The target is the phosphocarrier protein HPr from Eubacteriales.

Target sequence: MKEFSVTVNSATGLHARPASQLVSEASKFKSDIKLNKGDVSVNGKSIMGVLGLGVLTGDTIRITAEGTDEHEAVNALEALFEAGL

Starting binder sequence: SNELLDRLWDEIDAEFYEFRRYLRRQPNYKEFLQNFDPEAIDKDGRYGRIARAFDDAQKALVKFENKKDLSEDDERELERILEEAKDEIREILQ

Here is the predicted structure of the unmutated complex.
Amino acid sequence: MKEFSVTVNSATGLHARPASQLVSEASKFKSDIKLNKGDVSVNGKSIMGVLGLGVLTGDTIRITAEGTDEHEAVNALEALFEAGL
Amino acid sequence: SNELLDRLWDEIDAEFYEFRRYLRRQPNYKEFLQNFDPEAIDKDGRYGRIARAFDDAQKALVKFENKKDLSEDDERELERILEEAKDEIREILQ
Repeated sequence: MKEFSVTVNSATGLHARPASQLVSEASKFKSDIKLNKGDVSVNGKSIMGVLGLGVLTGDTIRITAEGTDEHEAVNALEALFEAGL
Repeated sequence: SNELLDRLWDEIDAEFYEFRRYLRRQPNYKEFLQNFDPEAIDKDGRYGRIARAFDDAQKALVKFENKKDLSEDDERELERILEEAKDEIREILQ
């Protein structure tokens, strides 16, 4: 299992469009991908899950990937946030 | 600028805001969110249909966002898909 934590810098948080970018990227991988905020965990490949998590600007989330491509998944998702997600 | 796609993303946000208001009135909101895990969700149930509707809308928006030039037929198809998704959501909110 690989993981990273990120503080969301987007001015609007993870609203529909940036959440869609995350879901689309996560969906490329076979790994089980979860987003975690506090004690709530959602499937990172589900737009309903990601939007339901309610991630606002300044929130910190923990993203986990577990599977054969877990390294690639974490690298790609981390790069999305580094690019300004 | 693709004003149609921007408007449609705003419509998705608006529909989700209404659905989130509904969810906040449910007992155990946090536990409820885990029902949208594809491995745990009842795909034929009320909430499975909503999850599919949002997933379909998200995929359509991404598909058309990646096209350089949208035809009038493309725009009509995208609007149809999103209207169908909005209808599913509104059905459960009533």

All structures here are computed, and the effect of each sequence change is inferred from those predictions rather than measured.

Step 1 applies D13T+E39H+A51P to the starting binder, the first template (the best design so far). Asp13, in helix 1, hydrogen-bonds to the target's His15 and Ala16 backbone; loop residue Glu39 lies near the like-charged target Asp32; and Ala51, in helix 3, grazes target Met48. The combined change is predicted to hurt binding badly. The variant cannot be placed reliably on the target. Proline may disrupt helix 3, though the other changes could contribute.

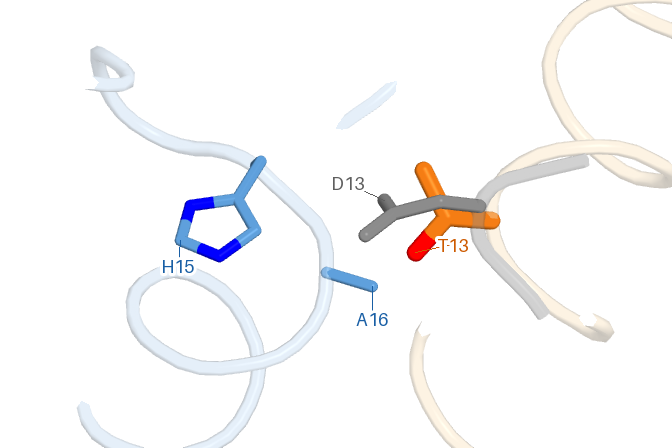
D13T beside target His15 and Ala16, with the old side chain in gray, the new one in orange and target residues in blue. Only one of the repeated predictions is pictured each time, with dashes for its possible hydrogen bonds; the description keeps to bonds found in a majority of the models.

Step 2 is D6V+Y29L+E65Y. The binder's Asp6 and Glu65 both form salt bridges with target Arg17, while Tyr29 hydrogen-bonds to the backbone of target Gly52. This variant's predicted binding is far weaker than the template's. No dependable binding mode emerges, plausibly because Arg17 loses both acidic partners.

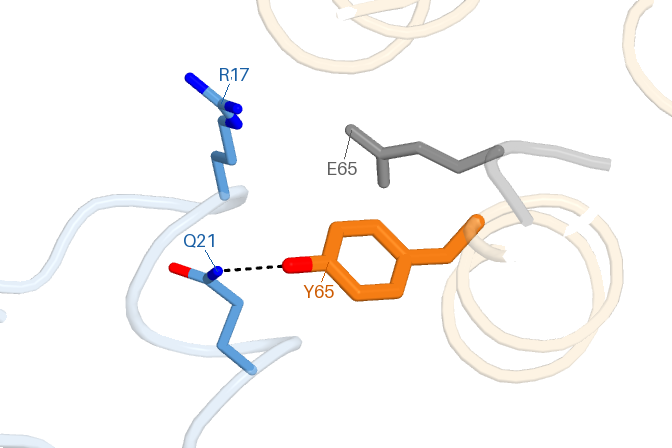
E65Y with target Arg17 and Gln21.

Step 3 tries F19P+R20I+D55F. Binder Phe19 rests on target Met48, Arg20 skims the target from Leu51 to Gly54, and Asp55 lightly touches target Ser46 and Ile47. The prediction flags this set as probably far looser than the template. Ile20 meets target Leu51, but Pro19 and Phe55 find no lasting partner, and binder Ile12 and Phe16 lose contacts. A proline distorting helix 1 would explain losses beyond the changed sites.

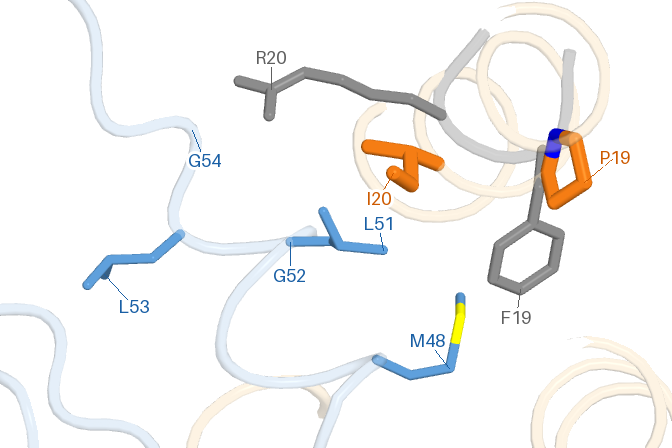
R20I and F19P with target Met48 and Leu51 through Gly54.

Step 4 combines D13K+I50V+E65D. In the template, Asp13 bonds to target His15 and Ala16, Ile50 leans on target Met48, and Glu65 pairs with target Arg17. The variant is expected to bind much less tightly than the template. Its position on the target is uncertain. A long, positive lysine may suit the site beside His15 poorly, but its effect cannot be separated from those of the shortened side chains.

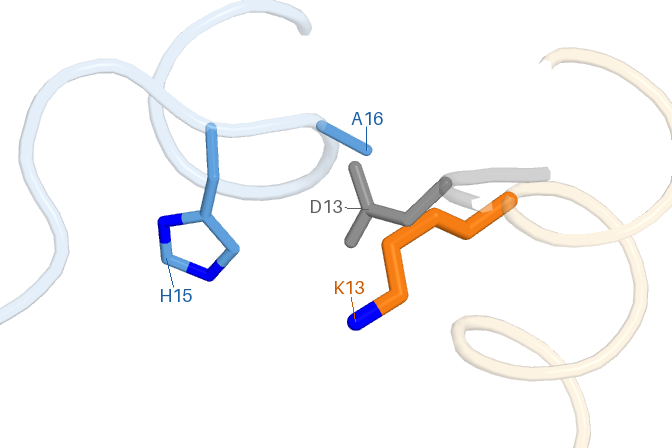
D13K with target His15 and Ala16.

Step 5 is D13G+F16I+F54L. Besides Asp13 at target His15 and Ala16, it alters Phe16, which covers target Met48, Leu51 and Gly52, and Phe54, which also lies against Met48. The change is roughly neutral for predicted binding, and the template stays. Gly13 only brushes Ala16, Ile16 retains Leu51, and Leu54 retains Met48, while binder Ile12, Tyr29 and Pro38 lose contacts. Asp13's hydrogen bonds appear dispensable in this setting, and aliphatic side chains may preserve enough hydrophobic cover.

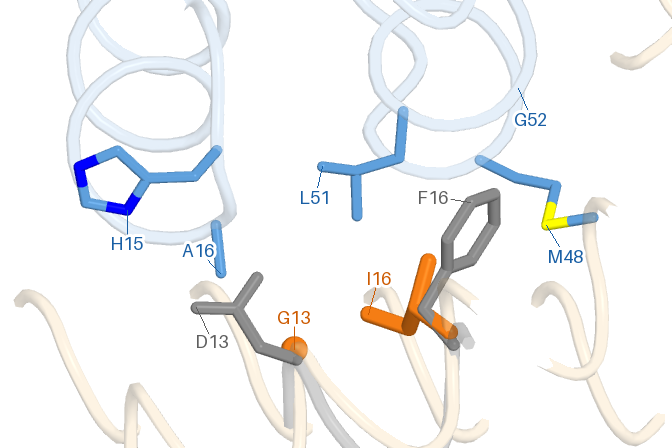
F16I and D13G with target His15, Ala16, Met48, Leu51 and Gly52.

Step 6 introduces L8K+I12M+N35T. Of these binder residues, only Ile12 touches the target consistently, at Ala16. Modelled binding is stronger than the template's, so all three changes carry forward. Met12 keeps the Ala16 contact, Lys8 and Thr35 stay clear of the target, and binder Arg20 replaces Tyr29 in hydrogen-bonding to the target's Gly52 backbone. Flexible methionine may settle better on this nonpolar surface, although no change is tested alone.

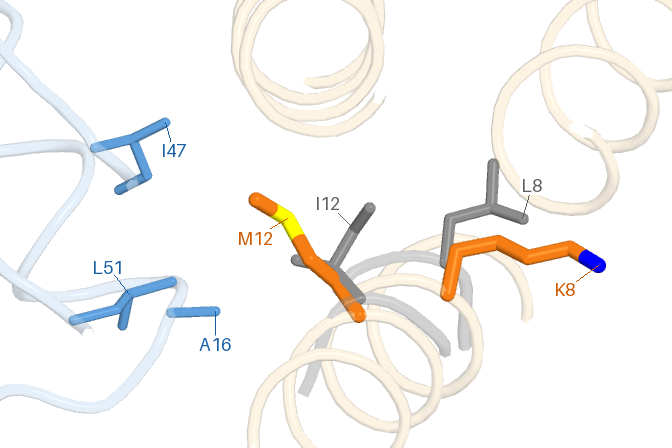
I12M and L8K with target Ala16, Ile47 and Leu51.

Step 7 tests W9Q+F16S, both in helix 1. Trp9 lies across target Ala16, Arg17 and Ser20, and Phe16 across target Met48, Leu51 and Gly52. This pair is flagged as probably much looser than the template in the prediction. The complex has no trustworthy arrangement. Trading two aromatic rings for smaller polar groups likely removes much of the buried surface.

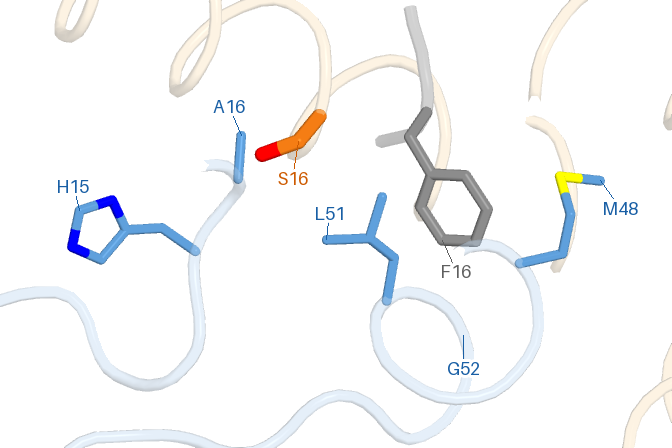
F16S with target His15, Ala16, Met48, Leu51 and Gly52.

Step 8 is W9Y+E65D. Both binder positions meet target Arg17: Trp9 lies against it and against Ala16 and Ser20, while Glu65 forms a salt bridge. The variant is predicted to bind more tightly than the template and takes its place. Tyr9 keeps Ala16 and Arg17, and Asp65 keeps the bridge. Binder Val62 now rests on target Ser20 and Ser24, as Gln58 gives up hydrogen bonds to those serines and reaches target Val23. Smaller side chains with similar chemistry may let helix 3 sit more snugly. Evidently E65D, also present in step 4, is not harmful in every context.

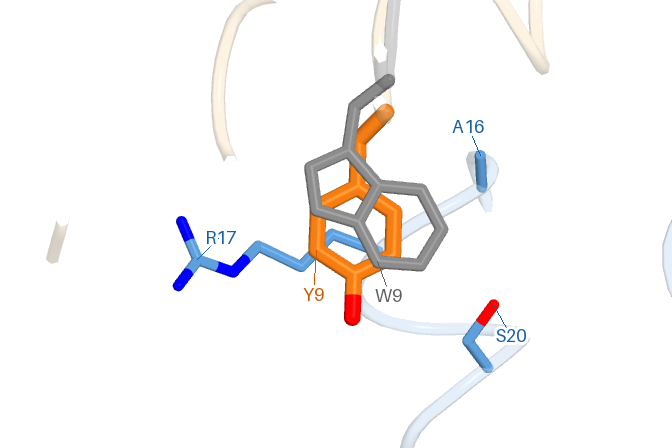
W9Y with target Ala16, Arg17 and Ser20.

Step 9 makes S1E+F16S+L33I. Binder Ser1 has no regular target contact, Phe16 spans target Met48, Leu51 and Gly52, and Leu33 grazes target Val42 and Gly52. The change is computed to hurt binding severely. Ile33 settles against Val42 and Glu1 remains free, but Ser16 holds only Leu51. As in step 7, serine is probably too small and polar for this hydrophobic patch.

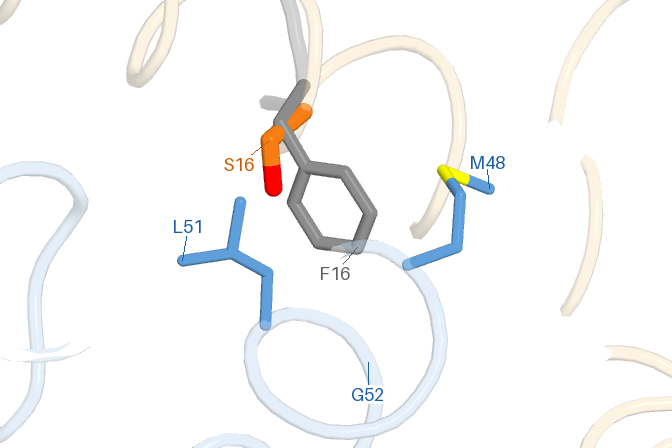
F16S with target Met48, Leu51 and Gly52.

Step 10 brings D13W+F16I+L33N. Asp13 hydrogen-bonds to the target's Ala16 backbone, Phe16 covers the patch around target Leu51, and Leu33 skims target Val42 and Gly52. Here predicted binding falls far below the template's. Trp13 touches Ala16 and Leu51, Ile16 meets target Ile47 and Leu51, and Asn33 loses touch. Binder Asp55 gains a hydrogen bond to the Ile47 backbone, but Met12 leaves Ala16. Since F16I is tolerated in step 5, crowding by tryptophan is a reasonable suspect.

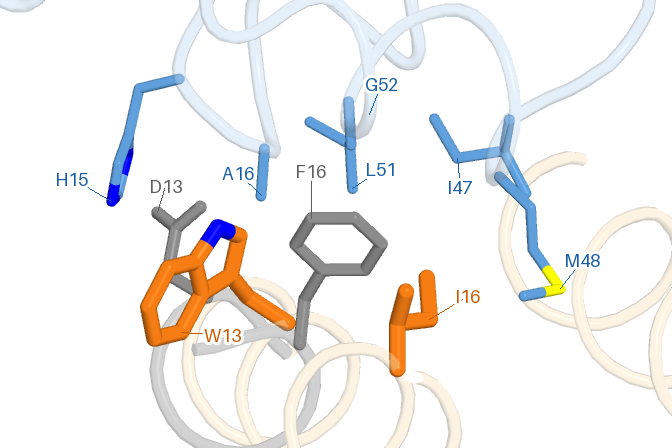
D13W and F16I with target His15, Ala16, Ile47, Met48, Leu51 and Gly52.

Step 11 is L33Q+D55E+Q58A. Leu33 lightly touches target Val42 and Gly52, and Asp55 target Ile47. Gln58 hydrogen-bonds to the target's Ser20 backbone and lies against Ser20, Val23 and Ile47. The prediction marks this set as probably tighter than the template, and it becomes the new one. Ala58 keeps only Ile47, while Gln33 and Glu55 just brush target Val40 and Ile47, respectively. Binder Arg20 now lies against Gly52, and Gln34 forms a backbone-to-backbone hydrogen bond with target Ser41. A compact, helix-favoring alanine may allow a closer fit, though the credit belongs to the set.

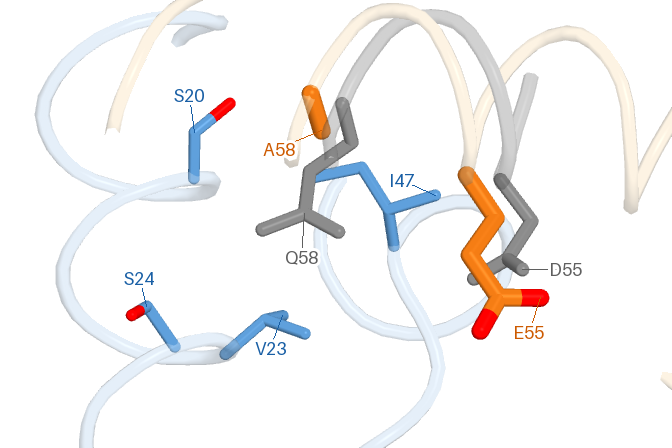
Q58A and D55E with target Ser20, Val23, Ser24 and Ile47.

Step 12 tries Y9W+F16Q+E55H. Binder Tyr9 rests on target Ala16 and Arg17, Phe16 on target Met48, Leu51 and Gly52, and Glu55 at the edge of target Ile47. This variant is expected to bind far less tightly than the template. It has no reliable placement. Tryptophan at position 9 is compatible with earlier templates, so suspicion falls mainly on polar Gln16.

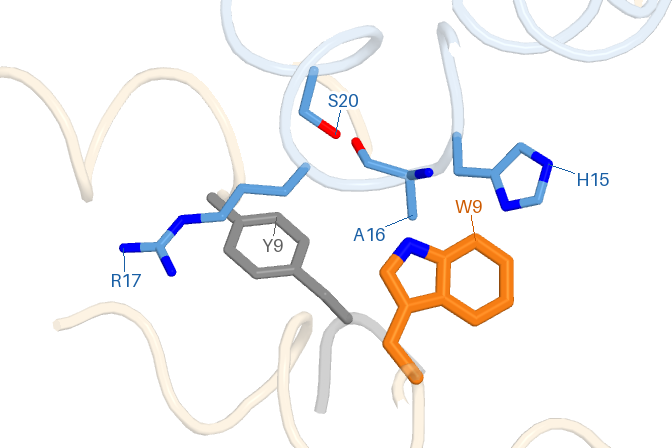
Y9W with target His15, Ala16, Arg17 and Ser20, the variant overlaid on the earlier design's pose.

Step 13 is D6E+D65L. Both binder aspartates form salt bridges with target Arg17. The change is predicted to hurt binding greatly. Glu6 keeps its bridge and lies along Arg17, whereas Leu65 contacts target Gln21 instead, and binder Arg20 no longer rests against target Gly52. The missing negative charge at position 65 is the likelier cause.

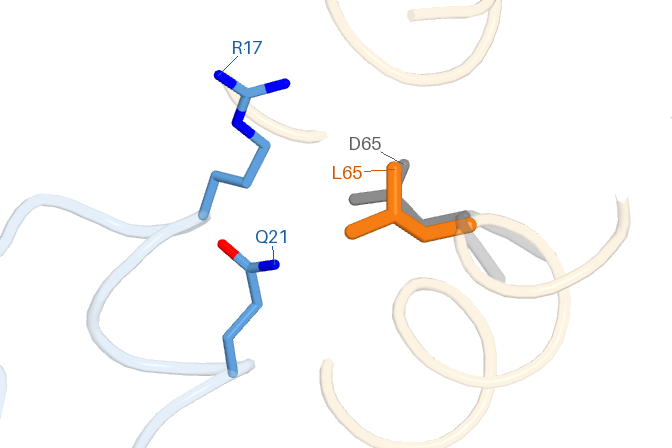
D65L with target Arg17 and Gln21.

Step 14 pairs D13Y+F19L. Asp13 sits against target His15 and Ala16, bonding to the latter's backbone, and Phe19 leans on target Met48. The variant's modelled binding is much weaker than the template's. Tyr13 adds target Leu51 but lacks the hydrogen bond, and Leu19 scarcely reaches Met48. Binder Tyr9 gains target Ser20, yet Met12 loses target Ile47 and Arg20 loses target Gly52. As in step 10, a large ring at position 13 may push helix 1 out of place.

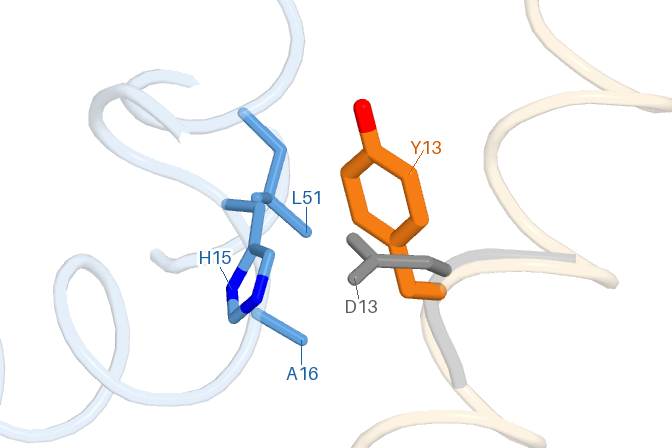
D13Y with target His15, Ala16 and Leu51.

Step 15 is F32W+Y47F+D65R. Binder Phe32 and Tyr47 graze target Met48, and Asp65 pairs with target Arg17. This combination is predicted to be far looser than the template. The binder docks differently, with none of the new side chains in steady contact. Arg65 would face a like charge at Arg17, which probably disfavors the original arrangement.

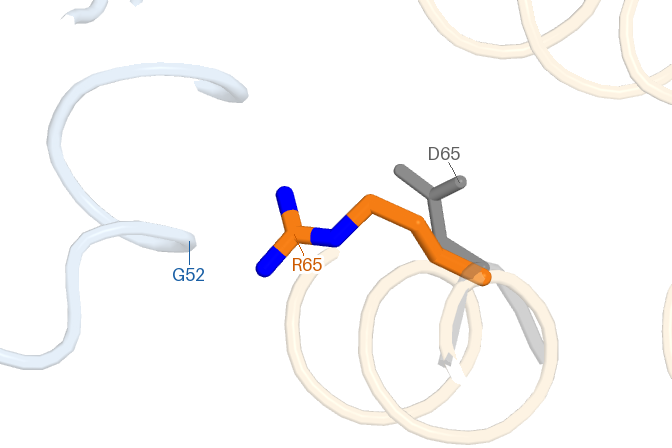
D65R with target Gly52, the old binder overlaid on the new pose.

Step 16 makes P38K+A58G+V62F. Binder Pro38 touches target Met48, Ala58 target Ile47, and Val62 target Ser20 and Ser24. The variant is computed to bind much less tightly than the template. Lys38 finds no partner, Gly58 only brushes Ser20, and Phe62 meets target Gln21 and Ser24. Binder Arg20 and Gln34 both lose their hydrogen bonds to the target backbone. Phenylalanine may hold helix 3 away, while glycine and lysine give up useful nonpolar contacts.

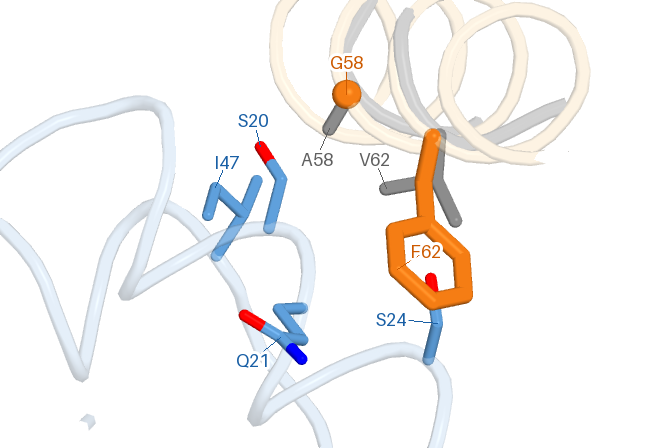
V62F and A58G with target Ser20, Gln21, Ser24 and Ile47.

The best design is the template from step 11, carrying L8K+W9Y+I12M+L33Q+N35T+D55E+Q58A+E65D. Its interface is modelled with confidence, and its predicted binding is far better than the starting binder's.

Final binder sequence: SNELLDRKYDEMDAEFYEFRRYLRRQPNYKEFQQTFDPEAIDKDGRYGRIARAFEDAAKALVKFDNKKDLSEDDERELERILEEAKDEIREILQ

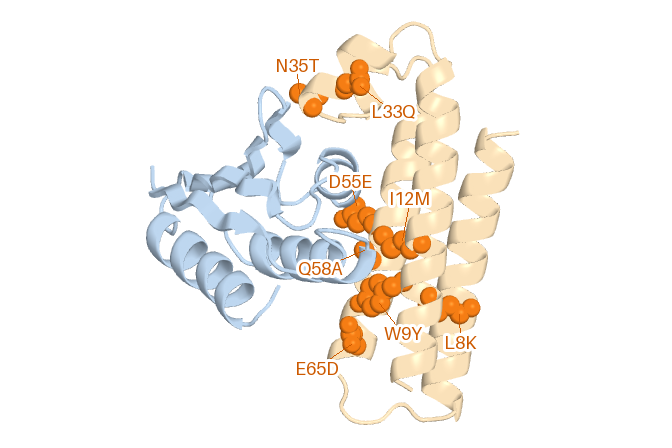
The final complex, with the target in pale blue, the binder in pale orange and side chains that differ from the start as orange spheres.

The predictions favor a binder that flanks target Arg17 with acids at positions 6 and 65 and lays an aromatic ring, here Tyr9, against Arg17 and Ala16. The target's Ile47, Met48, Leu51 and Gly52 call for hydrophobic cover, supplied by binder Met12, Phe16, Phe19, Phe36, Pro38, Ile50 and Ala51. Compact Ala58 and Val62 suit the surface at target Ile47, Ser20 and Ser24, and binder Arg20 and Gln34 add hydrogen bonds to the target backbone. Position 13 appears to prefer a small residue, such as aspartate or glycine.

The predictions disfavor polar residues at binder position 16, large ones at 13 or 62, loss or reversal of the charge at 65, and prolines within helices. Because every step combines changes, these preferences are inferences, best supported where they recur, at positions 13, 16 and 65.